Substitutions in a minibinder against Arp2/3 complex subunit 3

A phenylalanine on a short stretch of helix lay at the heart of the site, among other aromatic and basic side chains. The target was actin-related protein 2/3 complex subunit 3 from Neoptera, and the binder was a 64-residue minibinder. All structures and binding outcomes were computed predictions, not measurements.

Target sequence: MPAFHSSFLKPLEIIGNTAILPIKTQFTGPAPLDVSQDTDIIDEALYYFRANVFFRTYEIKSEADRLLIYITLYITECLKKLQRCSNKSQGQNEMYSLAISRFDIPGDPGFPLNSVYGKPQSQKEADFLRGYLTQVRQETGLRVCEKVFGEDGKPSKWWLCFAKRKFMDKSLSGPGQ

Starting binder: MEVKLSKEELKDLEEQLKEIASDFSIDDLEEFAEIFKKEFPIVNPEHKKFLDRFFKKQLSLYKK

Modelled complex:
């Protein structure tokens, strides 16, 4: 199997069948904090992105893979927006707006992978998962913007060229987009 | 046991890489090839050989 999978096999918390993993972030939200952590799930998603994004099918091997899939799909949305940005500051503004815009979570009718994701078991769990994914989106957008605009502030063709790839033939923009 | 990409998966990957490559100049394609091969998380030598052959073929199409 050539696709890359998450190494975070022992999550402390799961909602539906999606892992709730620590992330290193300054954004406010419910994500667990683990100060001893060298790499997080977002680092994994970025490291694997340029290989995984090509796959039209992906075997889910863990609850962490569901989070990895979500982040991989979100990176594509980030790249689509950043194609229209000319500098890092504009990119940061777009990533903030994208992260807090309305989005579907597992169980919502517009979520593209409901067949393999479990929905939250209560409104309290749904609210938690939405807050967690907002945090994940905010931090992912920040790091993608740093990859695209780097130290020189110029847009990177080496990331932006993947904006039209469609991991698992799915998009978080949904069919109504 | 290490699992290789199927023939259909390799064909699909090649088609997608062609779409990406079609937007590059020859200089950009050379730089992309070096970056992609070095930074692509390659787990076996067969994938590396495939990428080498692919990029050599694409670069030869520009050399006229």
């Amino acid at each position: 199997m050539p696709a890359f999978h998450s190494s975070f096999l022992k999550p402390l918390e799961i909602i539906g069948n999606t892992a709730i993993l620590p992330i290193k972030t300054q954004f406010t939200g419910p994500a667990p904090l683990d100060v001893s952590q060298d790499t997080d799930i977002i680092d994994e998603a970025l490291y694997y992105f340029r290989a995984n994004v090509f796959f039209r099918t992906y075997e889910i091997k863990s609850e962490a893979d569901r989070l990895l899939i979500y982040i991989t799909l979100y990176i594509t949305e980030c790249l689509k927006k950043l194609q229209r940005c000319s500098n890092k500051s504009q990119g940061q503004n777009e990533m903030y707006s994208l992260a807090i815009s309305r989005f579907d979570i597992p169980g919502d009718p517009g979520f593209p992978l409901n067949s393999v994701y479990g929905k939250p078991q209560s409104q309290k769990e749904a609210d938690f998962l939405r807050g967690y994914l907002t945090q994940v989106r905010q931090e992912t957008g920040l790091r993608v913007c740093e990859k695209v605009f780097g130290e020189d502030g110029k847009p990177s063709k080496w990331w932006l060229c993947f904006a039209k790839r469609k991991f698992m033939d799915k998009s978080l923009s949904g069919p109504g987009q | 046991m290490e699992v290789k990409l199927s023939k259909e998966e390799l064909k699909d990957l090649e088609e997608q890489l062609k779409e990406i490559a079609s937007d590059f100049s020859i200089d950009d394609l050379e730089e992309f090839a070096e970056i992609f091969k070095k930074e692509f998380p390659i787990v076996n030598p067969e994938h590396k050989k495939f990428l080498d052959r692919f990029f050599k073929k694409q670069l030869s199409l520009y050399k006229k």

The first design changed E to F at position 9 and E to D at position 19, both in binder helix 1. E9 had no steady contact, while E19 formed a salt bridge with target R165. With both in place, the binder was predicted to outperform the start and became the running best. F9 lay against target F55 and D19 kept the bridge. The added aromatic packing may have helped, although neither substitution was isolated.

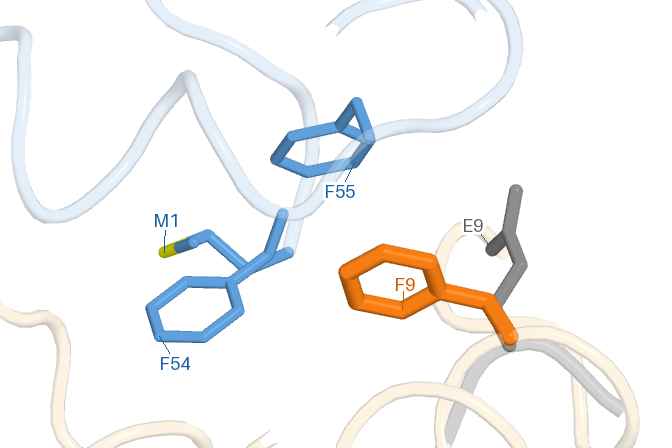
E to F at position 9 with target M1, F54 and F55, showing the old side chain in gray, the new in orange and target residues in blue. The close-ups each come from a single predicted structure, whose polar contacts are dashed; the description keeps to bonds found in a majority of the models.

The second design changed L to A at loop position 5 and H to F at position 47 in helix 3, both touching target M1. Its predicted binding was about level with the running best, which was retained. A5 only grazed M1 while F47 kept that contact, suggesting a tolerant edge of the interface.

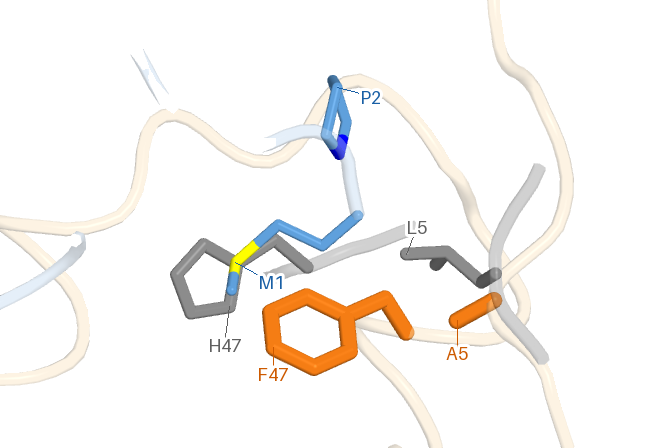
L to A at position 5 and H to F at position 47, with target M1 and P2.

The third design changed F to W at position 9 and L to A at position 17, helix 1 residues touching target F55 and F54, respectively. The pair was computed to be affinity-reducing and was dropped. W9 still met F55, but A17 lost F54, a plausible cost of shortening the side chain.

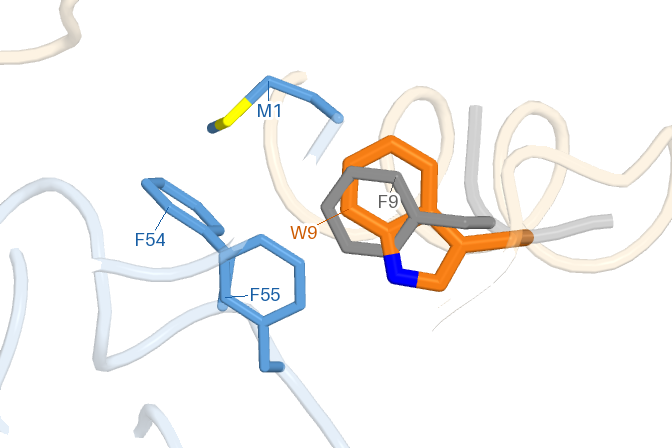
F to W at position 9, with target M1, F54 and F55.

The fourth design changed F to L at loop position 24 and F to N at position 36 in helix 2. F24 had covered target K157, W158 and C161, and F36 had touched target F54. The binder was predicted to underperform the running best. Neither new residue held a steady contact, pointing to lost hydrophobic coverage.

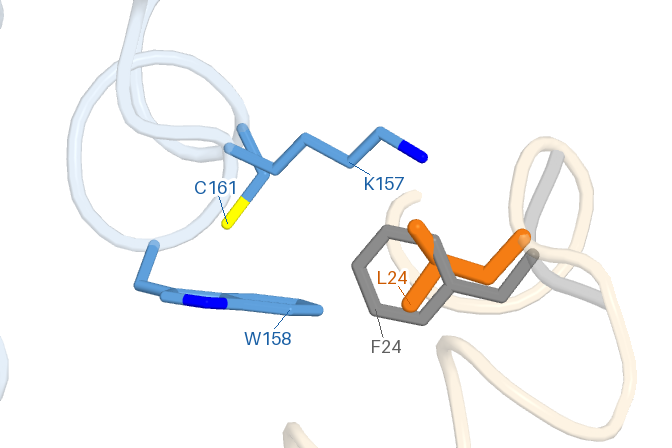
F to L at position 24, with target K157, W158 and C161.

The fifth design changed Q to A at position 16 in helix 1 and F to H at position 32 in helix 2. Q16 had rested on target F54 and hydrogen-bonded to its backbone, while F32 had contacted target W158, C161 and F162. Against the running best, predicted binding was far weaker. The binder could not be placed reliably, perhaps because it lacked both the amide and a nonpolar ring.

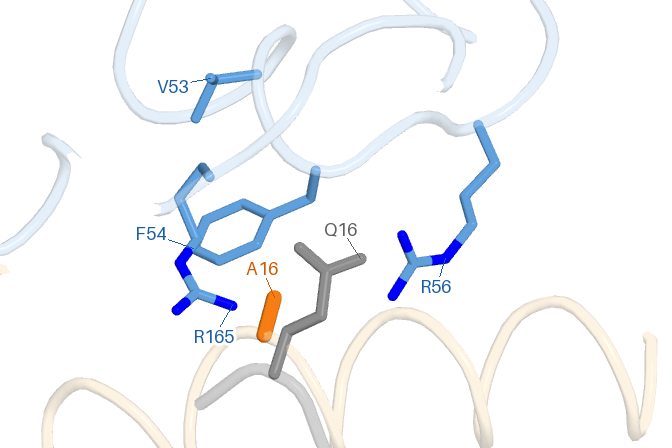
Q to A at position 16, laid onto the earlier design's pose, with target V53, F54, R56 and R165.

The sixth design changed Q to H at position 16, the partner of target F54, and I to T at position 35, which met target W158 from helix 2. The pair was computed to be strongly affinity-reducing. No dependable complex emerged. Histidine may have missed the backbone bond, and threonine offered less nonpolar surface.

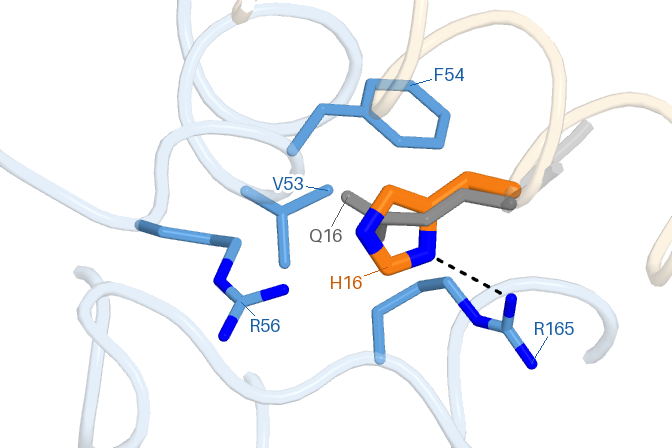
Q to H at position 16, with target V53, F54, R56 and R165.

The seventh design changed L to T at position 13 in helix 1, against target F54, and I to V at loop position 42, which had no steady contact. The binder was predicted to fall short of the running best. T13 still touched F54, so the contacts left the decline unexplained.

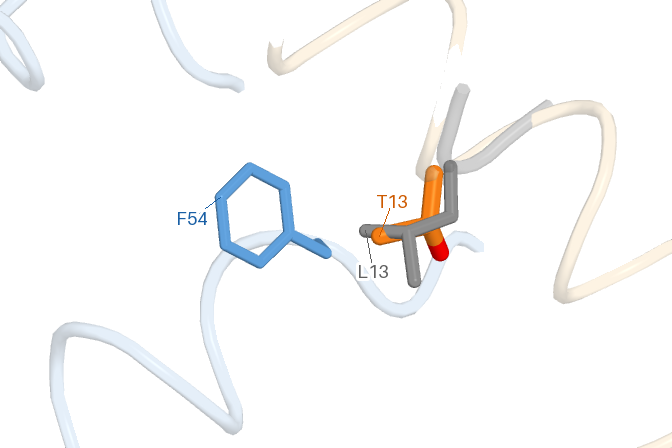
L to T at position 13, with target F54.

The eighth design changed P to K at position 41 and N to P at position 44, loop residues without steady contacts in the running best. Predicted binding was weaker. Neither replacement engaged the target, so contacts gave no explanation, though relocating a proline might have disturbed the loop.

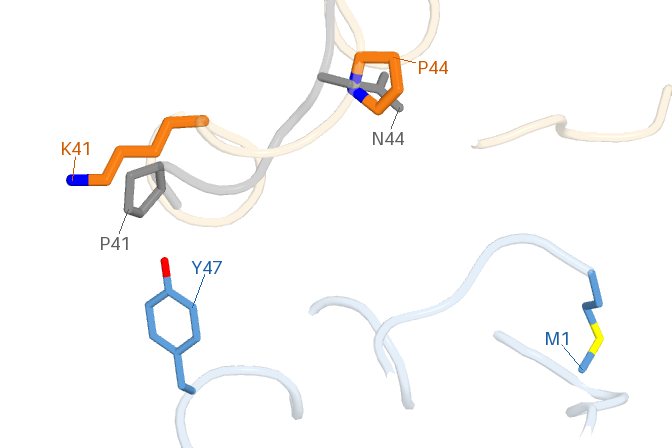
P to K at position 41 and N to P at position 44, with target M1 and Y47.

The ninth design changed F to M at position 24 and D to R at position 28 in helix 2. Both old residues had touched target K157 and W158, with D28 salt-bridged to K157. The pair was computed to be affinity-reducing. M24 lost its contacts, and R28 met K157 without a bridge, probably adding charge repulsion to poorer packing.

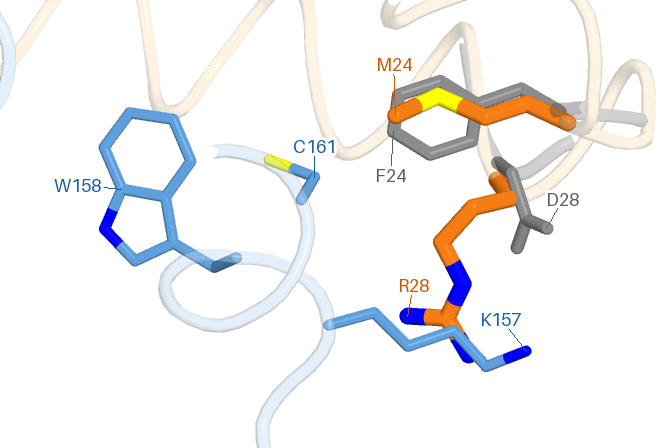
D to R at position 28 and F to M at position 24, with target K157, W158 and C161.

The tenth design changed F to Y at position 9, D to A at position 12 and E to P at position 39. F9 had touched target F55, while D12 and E39 had formed salt bridges with target R56 and R50, respectively. The binder was predicted to underperform the running best by far, and its placement was uncertain. Losing both bridges, or distorting helix 2 with proline, could have been responsible.

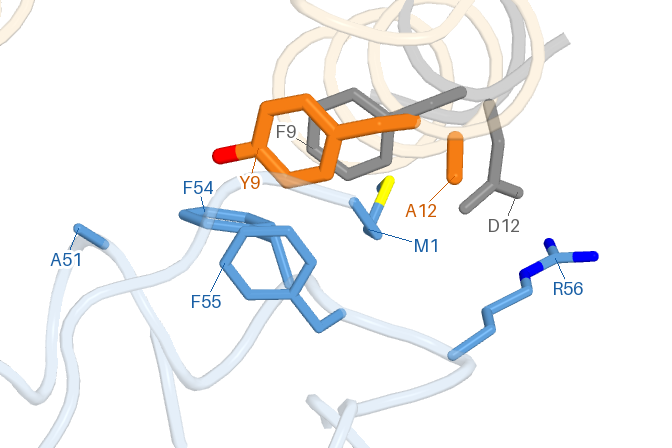
F to Y at position 9 and D to A at position 12, with target F54, F55 and R56.

The eleventh design changed L to A at position 5 and F to D at position 9, which had touched target M1 and F55, respectively. Against the running best, predicted binding was weaker. A5 lost its contact, and D9 left F55 and merely brushed M1. Since A5 had been tolerated earlier, losing the ring was the likelier cause.

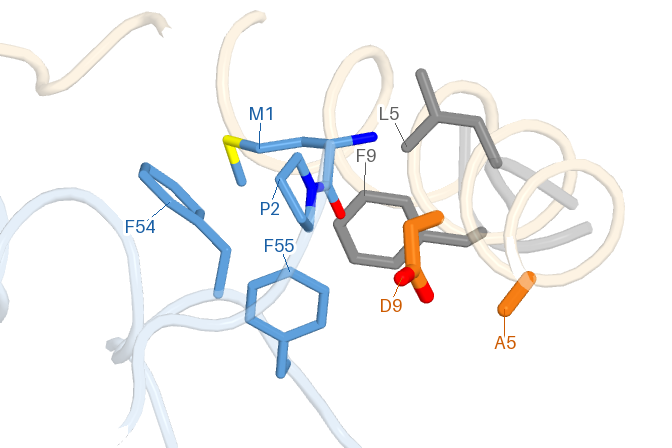
F to D at position 9 and L to A at position 5, with target M1, P2, F54 and F55.

The twelfth design changed E to Q at position 31, F to I at position 36 and E to A at position 39, all in helix 2. E31 had hydrogen-bonded to target W158, F36 had touched target F54, and E39 had bridged to target R50. The set was computed to be affinity-enhancing and was carried forward. Q31 and A39 kept their partners through packing alone, while I36 reached both F54 and target F162. A better nonpolar fit may have outweighed the lost polar bonds.

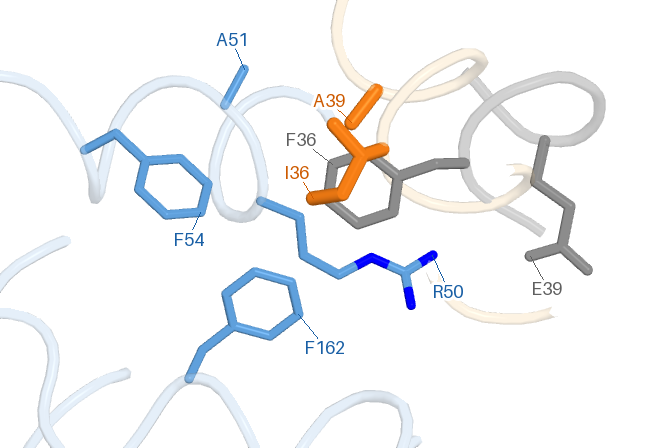
F to I at position 36 and E to A at position 39, with target R50, A51, F54 and F162.

The thirteenth design changed M to L at position 1, D to H at position 12 and I to E at position 35. Binder M1 had no steady contact, D12 had bridged to target R56, and I35 had touched target R50 and W158. The binder was predicted to underperform the new running best. H12 lost the bridge and took over Q16's bond to the target F54 backbone, while E35 bridged to R50. These gains apparently failed to repay the lost bonds or the placement of a charge against W158.

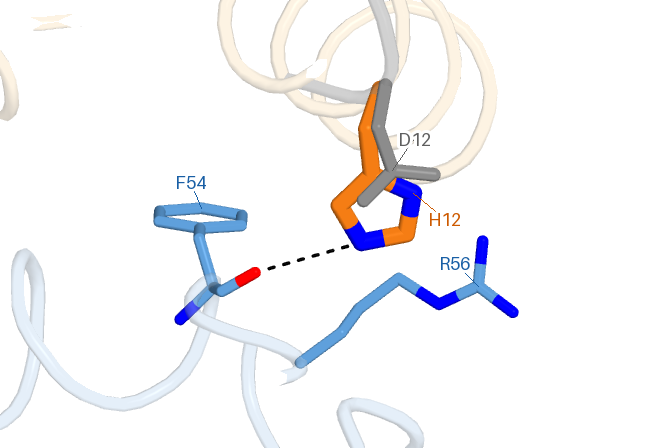
D to H at position 12, with target F54 and R56.

The fourteenth design changed E to M at loop position 2, Q to W at position 16 and F to E at position 32. E2 had no steady partner, Q16 had bonded to target F54, and F32 had covered target W158 and C161. Predicted binding was far weaker, with no credible bound arrangement. A bulky ring replacing the amide and a charge facing nonpolar surface were both plausible causes.

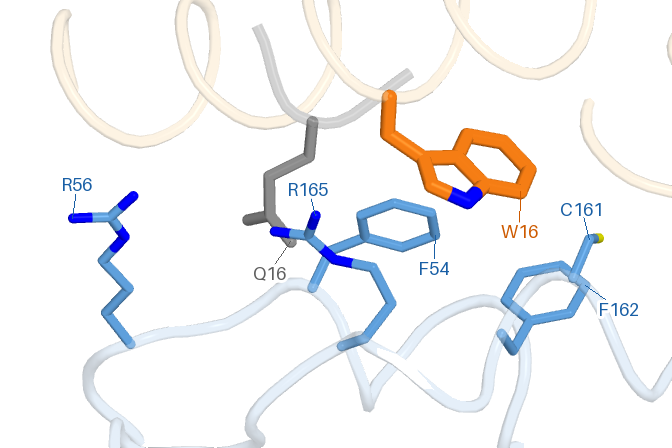
Q to W at position 16, with target F54, R56, C161, F162 and R165.

The fifteenth design changed I to K at position 26 and D to E at position 28, both in helix 2. I26 had no steady contact, while D28 had touched target W158 and bridged to target K157. The pair was computed to be affinity-enhancing and was kept. E28 preserved those interactions and K26 made none, so neither clearly explained the gain. Elsewhere, binder P41 picked up target Y47.

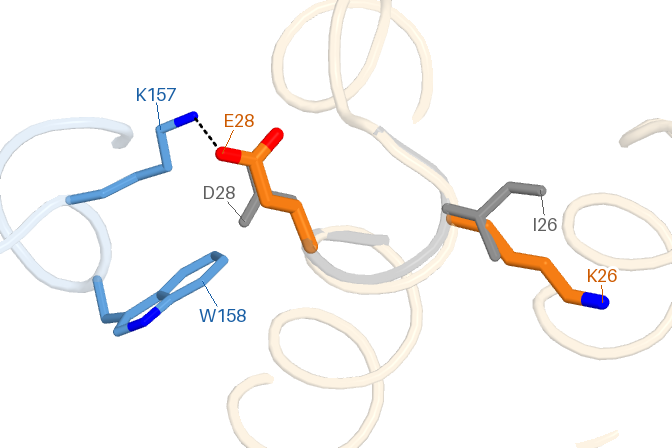
D to E at position 28 and I to K at position 26, with target K157 and W158.

The sixteenth design changed F to W at position 24, against target K157 and W158, and I to Y at position 35, against target R50 and W158. The binder was predicted to fall far below the running best. W24 added target C161, and Y35 reached target F162 and hydrogen-bonded to R50 and the W158 backbone. However, binder E28 lost its packing on K157 and W158, and F32 lost C161, suggesting that the larger rings displaced their neighbours.

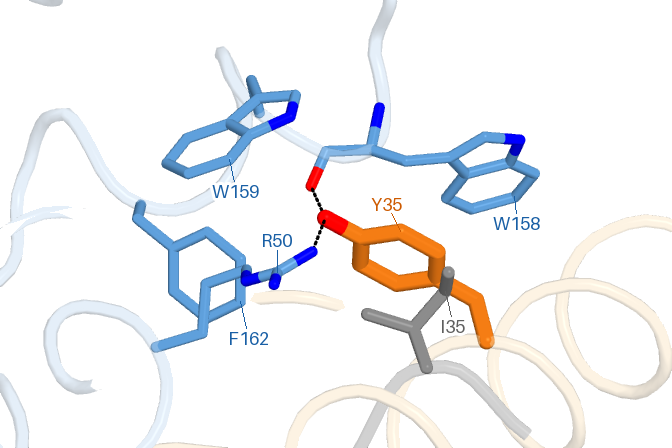
I to Y at position 35, with target R50, W158, W159 and F162.

The fifteenth design was the overall best, with predicted binding far better than the start. It carried the new residues F9, D19, K26, E28, Q31, I36 and A39.

Final binder: MEVKLSKEFLKDLEEQLKDIASDFSKDELEQFAEIIKKAFPIVNPEHKKFLDRFFKKQLSLYKK

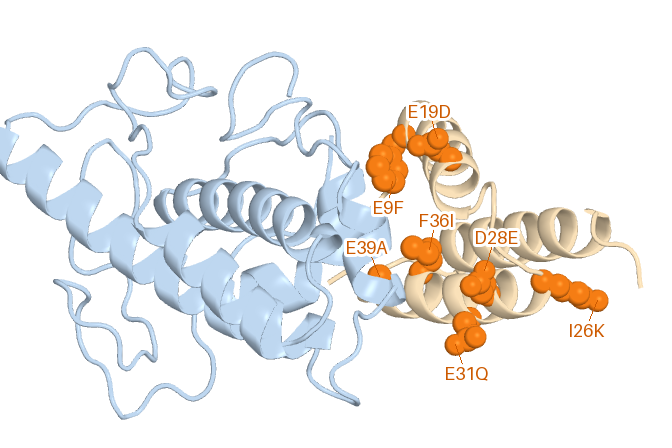
The final complex, with the target in pale blue, the binder in pale orange and side chains differing from the start as orange spheres.

Because substitutions came in groups, preferences at single positions remained inferences. The predictions favored nonpolar coverage of target F54 and F55 by binder F9, L13, L17, I20 and I36, with Q16 bonding to the F54 backbone. Around target W158, they favored phenylalanines at binder positions 24 and 32 and isoleucine at 35. Acidic residues at binder positions 12, 19 and 28 suited target R56, R165 and K157, respectively, whereas a salt bridge to target R50 appeared dispensable. The predictions disfavored designs with small or polar residues at the main nonpolar positions, a replacement for Q16, a positive charge facing K157, new prolines at 39 or 44, or larger rings at 24 and 35 together.